The target is an ABM domain-containing protein from Comamonadaceae, possibly one domain of it: MRAVMVRYRVKPEMAAENERLVRAVYAELQAVKPAGLSYQTHKLADGVSFVHVAMYGDGVLESPLPGLTAFKAFTADIKARCDELPVTQELQPIGFFSSLS
The binder is a nanobody of 126 residues, and it starts as: QVQLQESGGGLVQAGGSLTLSCAVSGLDFDIYDFGWFRQAPGKEREFVAAINWSGSSTYYTDSVKGRFTISRDNAKNTVFLQMNSLKPEDTAVYYCAAGHVMNLGFPRSPRSYDYWGQGTQVTVSS

Both chains are numbered sequentially as shown, so the nanobody numbers follow no antibody scheme. All structures and outcomes here are a prediction model's reading of the interface; none is a laboratory result.

The site on the target combines strands, helices and loops. The strands supply Arg2, Val4, Met5, Val6, Tyr8, Tyr39, His52, Ala54, Tyr56 and the edge Val87 to Glu90. The helices add Leu65, Pro66, Phe71, Phe74, Thr75, Ile78 and Lys79, and the loops add Val60 to Ser63, Leu85 and Pro86. It is largely a greasy patch with charges at its rim: Arg2, Glu62, Lys79 and Glu90.

In the starting nanobody, CDR3 does most of the work. Met102 and Leu104 cover the greasy patch, Phe106 spreads over target Arg2, Tyr56, Val60, Leu61 and Glu62, and Arg111 forms a salt bridge with target Glu62. In CDR1, Asp28 pairs with target Lys79. In CDR2, Trp53 lies on target Val87 and hydrogen-bonds to Thr88. This nanobody is the first baseline, and a candidate replaces it only when the model predicts that it binds better.

The first candidate carries D33M in CDR1 and F106L in CDR3. It seems, by prediction, that this variant binds the target less strongly than the baseline, which stays unchanged. Position 33 has no lasting target contact before or after. At 106, Phe touches five target residues, whereas Leu keeps only Arg2. The smaller side chain probably covers too little surface, though the pair cannot separate the two effects. The salt bridge from binder Asp28 to target Lys79 also disappears.

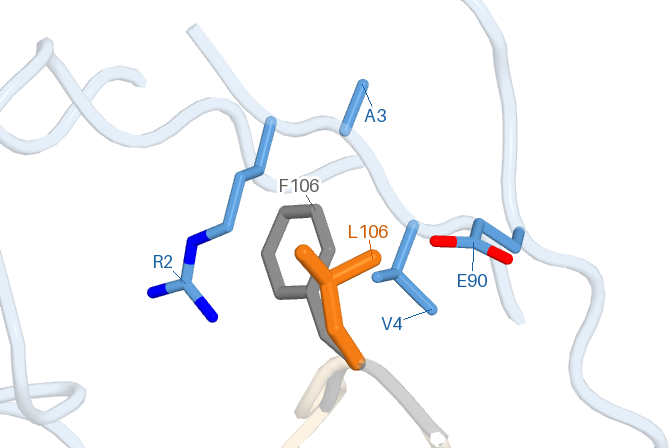
The F106L replacement, with the old side chain in gray, the new one in orange and target residues Arg2, Ala3, Val4 and Glu90 in blue; the old binder is laid onto the new pose. Here and below, any dashes link polar atoms that lie close in one sampled model; the discussion ignores those that don't recur across predictions.

The next candidate carries D28K in CDR1 and F106R in CDR3. Its predicted binding is much weaker than that of the baseline, which is kept. Asp28 pairs with target Lys79; Lys28 still lies against that lysine but forms its salt bridge with target Asp77 instead. Arg106 gives up Phe106's contacts with target Tyr56, Val60, Leu61 and Glu62 and sits close to Arg2. Both replacements put positive charge near positive charge, a likely reason for the loss, and their shares remain unknown.

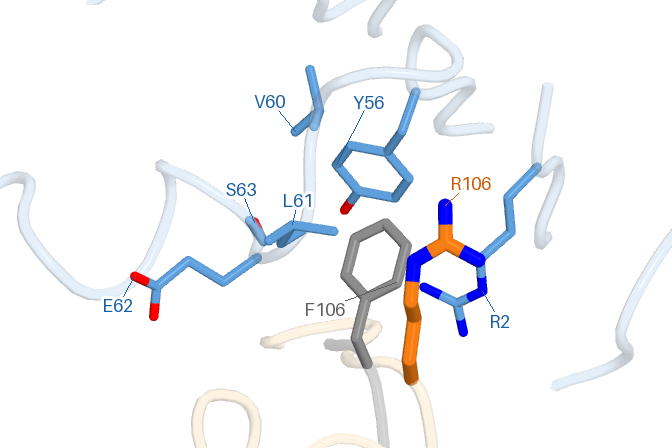
The F106R replacement beside target residues Arg2, Tyr56, Val60, Leu61, Glu62 and Ser63.

The next candidate carries G105N and R111N, both in CDR3. Scoring the pair suggests poorer predicted binding to the target, and the baseline stands. Residue 105 keeps its backbone hydrogen bond to target Arg2. Arg111 has a salt bridge with target Glu62, and Asn111 replaces it with a hydrogen bond. Losing the charge pairing may weaken this edge, but backbone hydrogen bonds from binder Asn103 and Leu104 also vanish, and G105N is not tested apart.

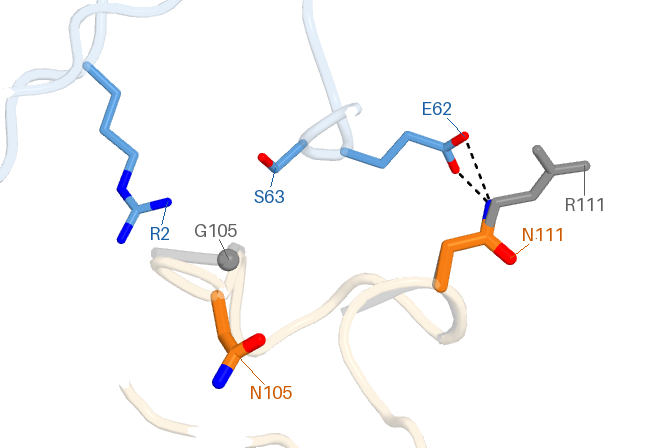
The R111N and G105N replacements beside target residues Arg2, Glu62 and Ser63.

The next candidate carries F106L alone. Binding to the target is what is examined, and the predicted result is a loss relative to the baseline, which remains in place. Leu106 still reaches target Arg2, Tyr56, Val60 and Glu62 but no longer Leu61. The backbone hydrogen bond from binder Asn103 to target Ser63 goes too, while Leu104 gains Ala54. With no second replacement involved, the loss belongs to F106L in this setting, plausibly because Leu offers less surface than Phe.

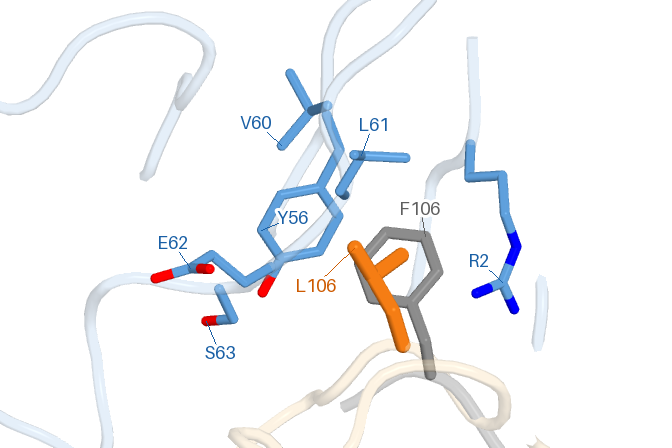
The F106L replacement beside target residues Arg2, Tyr56, Val60, Leu61, Glu62 and Ser63.

The next candidate pairs W53N in CDR2 with F106L in CDR3. For this pair, predicted binding to the target is higher, and the candidate becomes the baseline, now with Asn53 and Leu106. Trp53 rests on target Val87 and hydrogen-bonds to Thr88; Asn53 instead hydrogen-bonds to the backbone of target Pro86. Leu106 keeps only Arg2 and Tyr56. Binder Asp30 now meets target Leu85, Ile31 meets Lys79, and Asp33 hydrogen-bonds to Thr88. Since F106L alone is predicted to lose, the small polar Asn53 is the likelier source of the gain, perhaps only in combination.

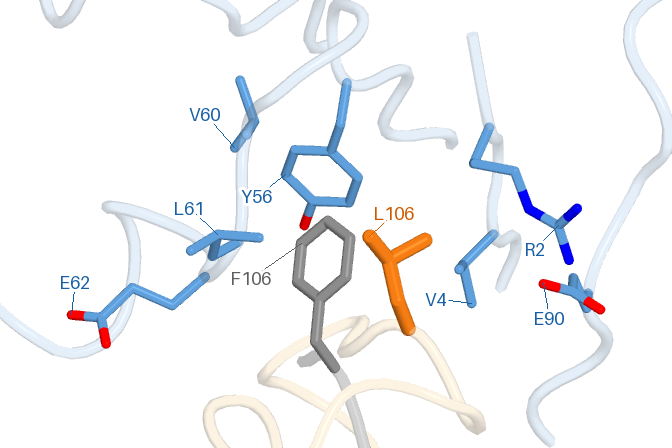
The F106L replacement, here made together with W53N, beside target residues Arg2, Val4, Tyr56, Val60, Leu61, Glu62 and Glu90.

The next candidate carries N103R and L106F, both in CDR3. Predicted binding by this variant resembles that of the baseline, which does not change. Position 103 rests against target Pro66 as either Asn or Arg. Phe106 recovers target Leu61 beyond the Arg2 and Tyr56 that Leu106 touches, but Leu104 loses Met5 and Ala54. Gains and losses may offset each other; the pair does not show whether either replacement matters by itself.

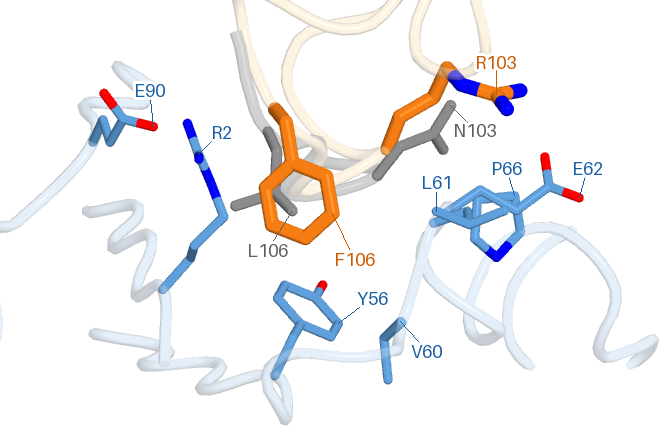
The L106F and N103R replacements beside target residues Arg2, Tyr56, Val60, Leu61, Glu62, Pro66 and Glu90.

The next candidate carries D33F in CDR1 and N53L in CDR2. It seems, by prediction, that this variant binds the target far less strongly than the baseline, which is retained. Asp33 hydrogen-bonds to target Thr88 and Asn53 to the backbone of Pro86; Phe33 and Leu53 keep no lasting contact. Neighboring hydrogen bonds from binder Asn52 and Tyr59 to the target's backbone are lost as well. Two greasy side chains cannot replace the polar links, a probable cause that the pair leaves undivided.

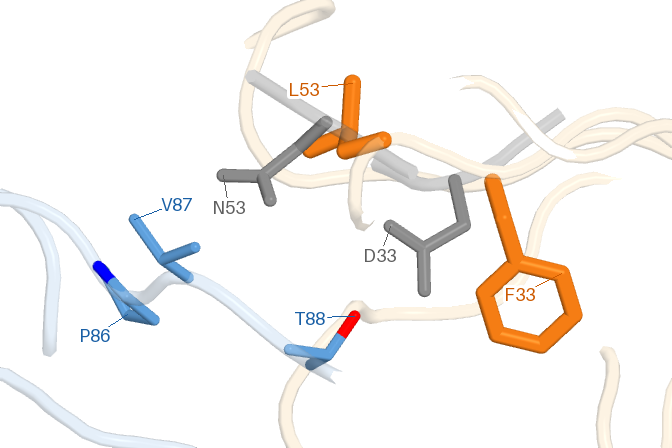
The N53L and D33F replacements beside target residues Pro86, Val87 and Thr88.

The next candidate carries V101S and P107F, both in CDR3. Its predicted binding is stronger than that of the baseline, and it becomes the new baseline, with Ser101 and Phe107. Val101 rests on target Pro86 and Thr88, while Ser101 makes a backbone hydrogen bond to Thr88. Pro107 touches only target Glu90; Phe107 extends over Thr88, Gln89 and Glu90. The broader aromatic surface plausibly helps, but the two replacements arrive together and neither can claim the gain.

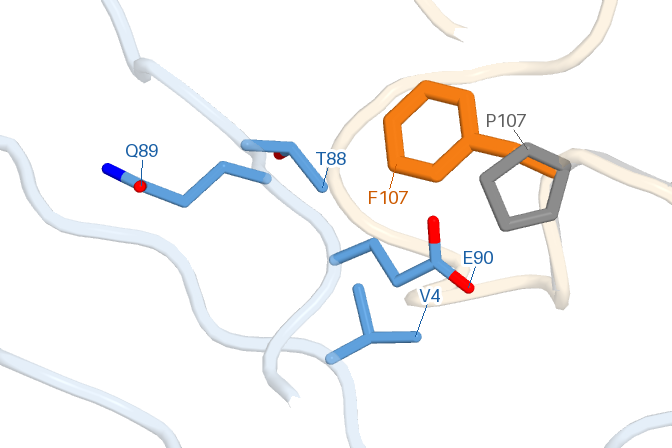
The P107F replacement beside target residues Val4, Thr88, Gln89 and Glu90.

The next candidate carries L106I and F107N in CDR3. Scoring this pair suggests poorer predicted binding to the target, so the baseline holds. Ile106 actually touches more of the target than Leu106, adding Val60 and Leu61 to Arg2 and Tyr56. Asn107, however, only grazes Glu90 where Phe107 covers Thr88, Gln89 and Glu90. The lost aromatic surface is a reasonable explanation, although L106I is not cleared of blame.

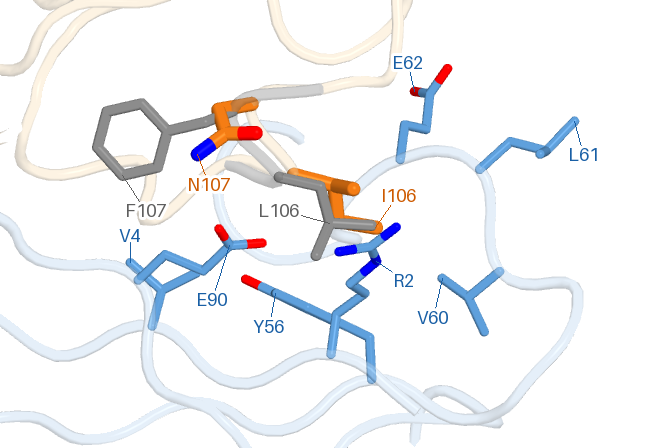
The L106I and F107N replacements beside target residues Arg2, Val4, Tyr56, Val60, Leu61, Glu62 and Glu90.

The next candidate carries N53W alone, in CDR2. Binding to the target is what is examined, and the predicted result is a loss relative to the baseline, which keeps Asn53. Asn53 hydrogen-bonds to the backbone of target Pro86 and Thr88. Trp53 lies on Leu85 and Val87 without those bonds, and binder Ser54 loses Val87. The bulky ring seems a poor exchange for polar links to the strand edge, and here the effect belongs to position 53 alone.

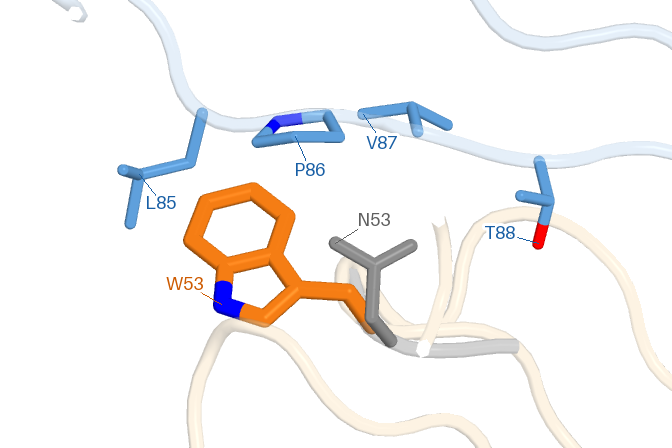
The N53W replacement beside target residues Leu85, Pro86, Val87 and Thr88.

The next candidate carries D33T in CDR1 and Y59F in CDR2. For this pair, predicted binding to the target is steady, and the baseline stays. Asp33 only brushes target Thr88, and Thr33 has no lasting contact. Tyr59 hydrogen-bonds to the backbone of target Glu90 and rests against it; Phe59 keeps the second contact without the first. The retained aromatic ring may be enough here, unless the two replacements offset each other.

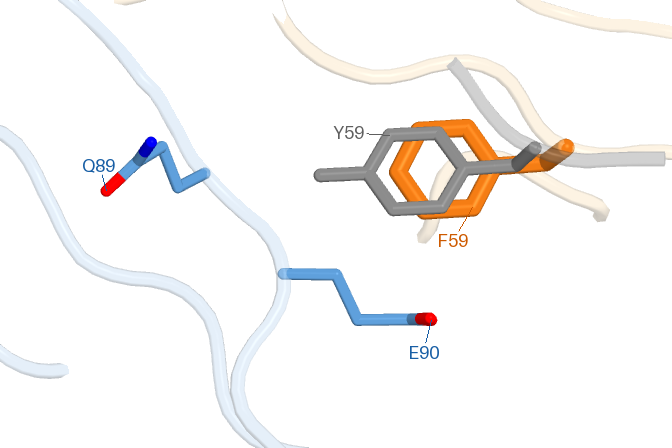
The Y59F replacement beside target residues Gln89 and Glu90.

The next candidate carries Y59N in CDR2 and R111G in CDR3. Predicted binding by this variant trails that of the baseline, which is unchanged. Asn59 still hydrogen-bonds to target Glu90, but the ring's contact is gone. Arg111 rests on target Leu61, which Gly111 hardly reaches. Phe107 also loses Thr88 and Gln89. Both replacements remove side-chain bulk, a likely part of the loss, and the pair does not say which matters more.

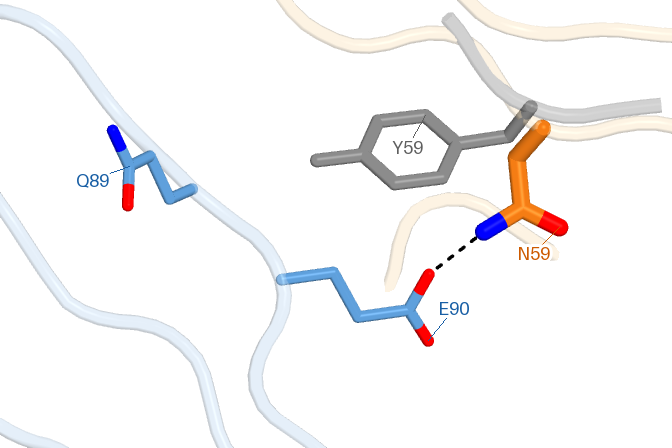
The Y59N replacement beside target residues Gln89 and Glu90.

The next candidate carries S54G in CDR2 and L104V in CDR3. It seems, by prediction, that this variant binds the target less strongly than the baseline, which is kept. Ser54 touches target Val87, and Gly54 has no lasting contact. Leu104 lies against Val4, Val6, Tyr39 and Ala54 and makes a backbone hydrogen bond to Tyr56. Val104 has only faint contact with Val4 and Thr88. The shorter side chain probably fills the patch poorly, with an unknown share due to S54G.

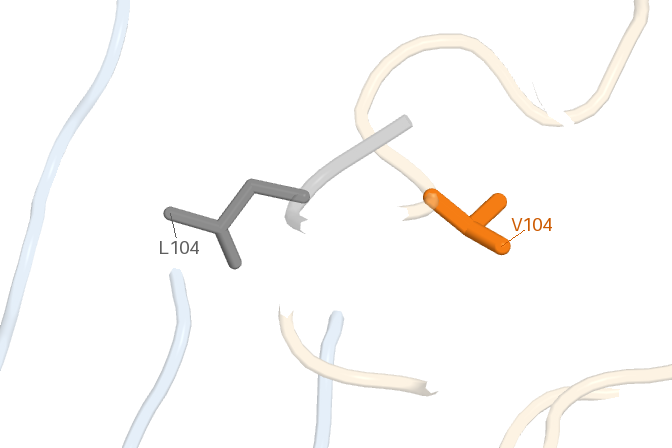
The L104V replacement, with the old binder laid onto the new pose; no target residue is close enough to be drawn.

The next candidate carries G105Y and F107H, both in CDR3. Its predicted binding is much weaker than that of the baseline, which stands. Gly105 scarcely meets target Val4, while Tyr105 touches Val4, Tyr56, Ser63 and Leu65. His107 hydrogen-bonds to Glu90 but loses Thr88 and Gln89. Elsewhere, Asn53 loses its bond to the Thr88 backbone, Ser54 loses Val87 and Met102 loses Tyr8. Bulky Tyr105 may disturb the loop's fit, but the contacts do not settle which replacement does the harm.

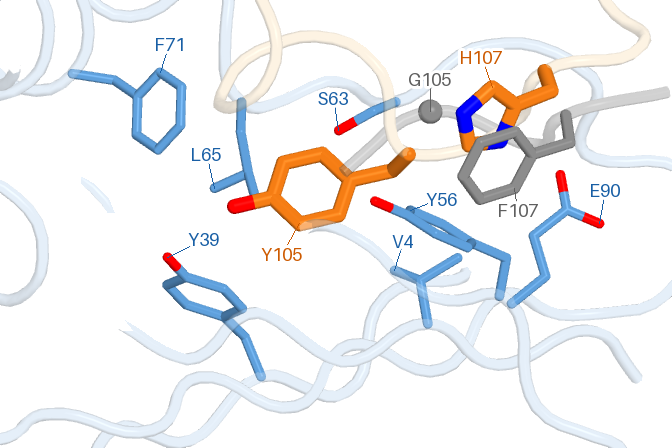
The G105Y and F107H replacements beside target residues Val4, Tyr39, Tyr56, Ser63, Leu65, Phe71 and Glu90.

The next candidate carries D33M alone, in CDR1. Scoring it suggests unchanged predicted binding to the target, and the baseline remains. Asp33 merely grazes target Thr88, and Met33 has no lasting contact. Ser101 swaps its backbone hydrogen bond to Thr88 for simple contact, and Leu104 gains Leu65 while Ile31 loses Lys79. A side chain that contributes so little can probably change without much consequence.

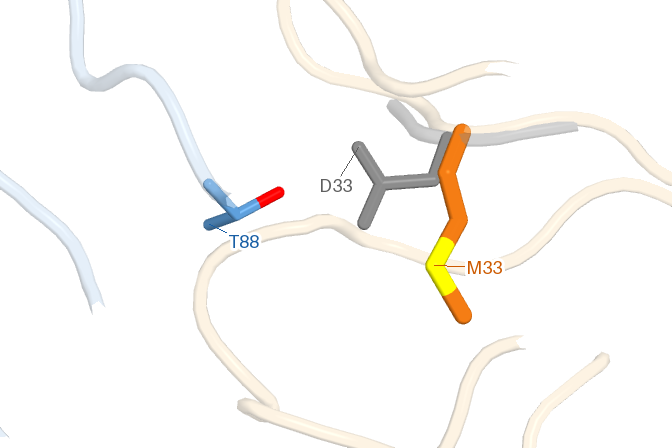
The D33M replacement beside target residue Thr88.

The next candidate carries N53S alone, in CDR2. Binding to the target is what is examined, and the predicted result is a gain over the baseline, so Ser53 is carried forward. Asn53 hydrogen-bonds to the backbone of both target Pro86 and Thr88; Ser53 keeps only the bond to Pro86. Leu104 gains Met5. A smaller polar side chain may simply fit better, but the contacts alone do not explain why one bond fewer comes out ahead.

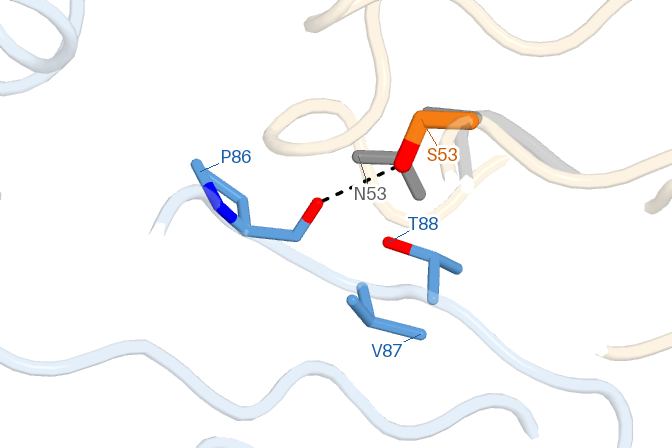
The N53S replacement beside target residues Pro86, Val87 and Thr88.

The next candidate carries F107D and S112A, both in CDR3. For this pair, predicted binding to the target is much lower, and the baseline does not move. Phe107 covers target Thr88, Gln89 and Glu90; Asp107 leaves all three and forms a salt bridge with Arg2. Ser112 just brushes Leu61, and Ala112 has no lasting contact. One new charge pairing apparently does not repay the lost aromatic surface, though S112A is not tested separately.

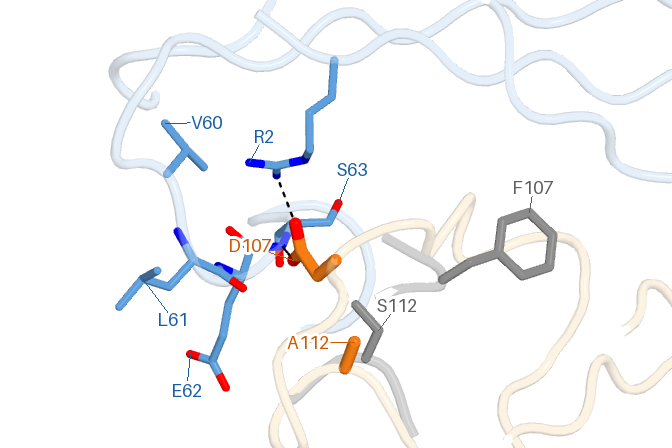
The F107D and S112A replacements beside target residues Arg2, Val60, Leu61, Glu62 and Ser63, with the old binder laid onto the new pose.

The next candidate carries D28Y in CDR1 and L104F in CDR3. Predicted binding by this variant trails that of the baseline, which stays as it is. Tyr28 keeps target Lys79 and adds Leu85, but binder Asp30 loses its salt bridge with Lys79. Phe104 reaches His52, Leu65 and Phe71 while giving up Met5 and Ala54. The larger ring may crowd a space that suits Leu, but the loss could equally come from the CDR1 side.

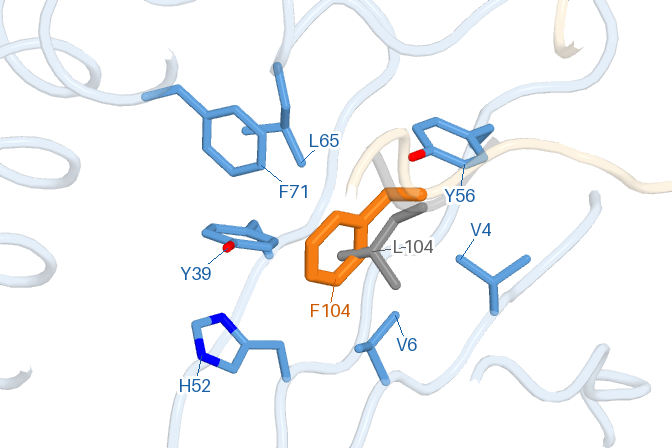
The L104F replacement beside target residues Val4, Val6, Tyr39, His52, Tyr56, Leu65 and Phe71.

The next candidate carries S101E alone, in CDR3. It seems, by prediction, that this variant binds the target far less strongly than the baseline, which is retained. Ser101 makes a backbone hydrogen bond to target Thr88. Glu101 loses it and lies against Pro86 and Thr88, and Leu104 loses Met5 and Tyr39. A negative charge with no positive partner there is a likely burden, and the effect belongs to this position alone.

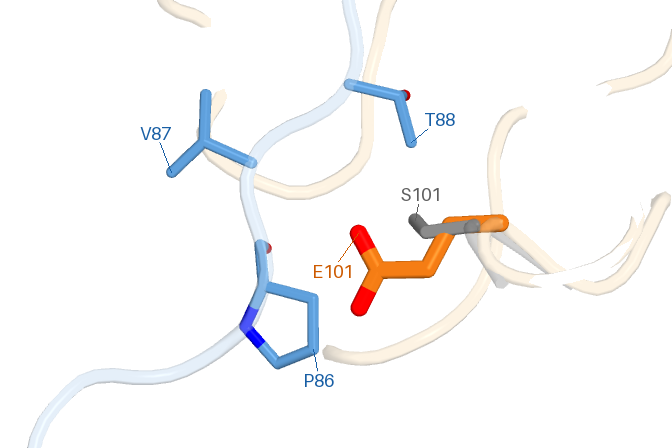
The S101E replacement beside target residues Pro86, Val87 and Thr88.

The best candidate overall is therefore the one that brought in Ser53. It differs from the starting nanobody by W53S, V101S, F106L and P107F, and it is predicted to bind far more strongly: QVQLQESGGGLVQAGGSLTLSCAVSGLDFDIYDFGWFRQAPGKEREFVAAINSSGSSTYYTDSVKGRFTISRDNAKNTVFLQMNSLKPEDTAVYYCAAGHSMNLGLFRSPRSYDYWGQGTQVTVSS

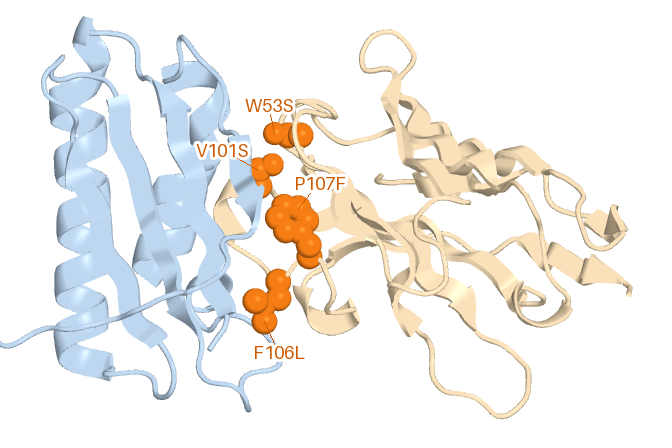
The whole final complex, with the target in pale blue, the binder in pale orange and the side chains that differ from the start as orange spheres.

What this target wants, as far as the predictions go, is a greasy CDR3 center framed by small polar contacts and well-placed charges. Binder Met102 and Leu104 carry the center, over target Val4, Val6, Tyr8, Phe74 and Ile78. Met102 is never varied; at 104 the predictions favor Leu over Val or Phe, though each alternative comes with a second replacement.

Along the target's edge from Pro86 to Glu90, position 53 favors a small polar side chain: Ser over Asn, and Asn over Trp, each shown by a single replacement. Position 101 favors Ser over Glu. Position 107 favors Phe; Asn, His and Asp all accompany losses, but always with a partner. Tyr59 suits Glu90, and Phe may serve there as well.

Position 106 calls for a nonpolar side chain near target Arg2 and Tyr56. Phe is favored over Leu in the starting nanobody, but the preference is unclear later, and Arg there accompanies a large loss. At the rim, acidic Asp28 and Asp30 suit target Lys79, while Arg108 pairs with Glu90 and Arg111 lies by Glu62. Position 33 tolerates change when altered alone.

The predictions advise against bulk at 53, a negative charge at 101 and, less certainly, positive charge beside Arg2 or Lys79 and a large side chain at 105.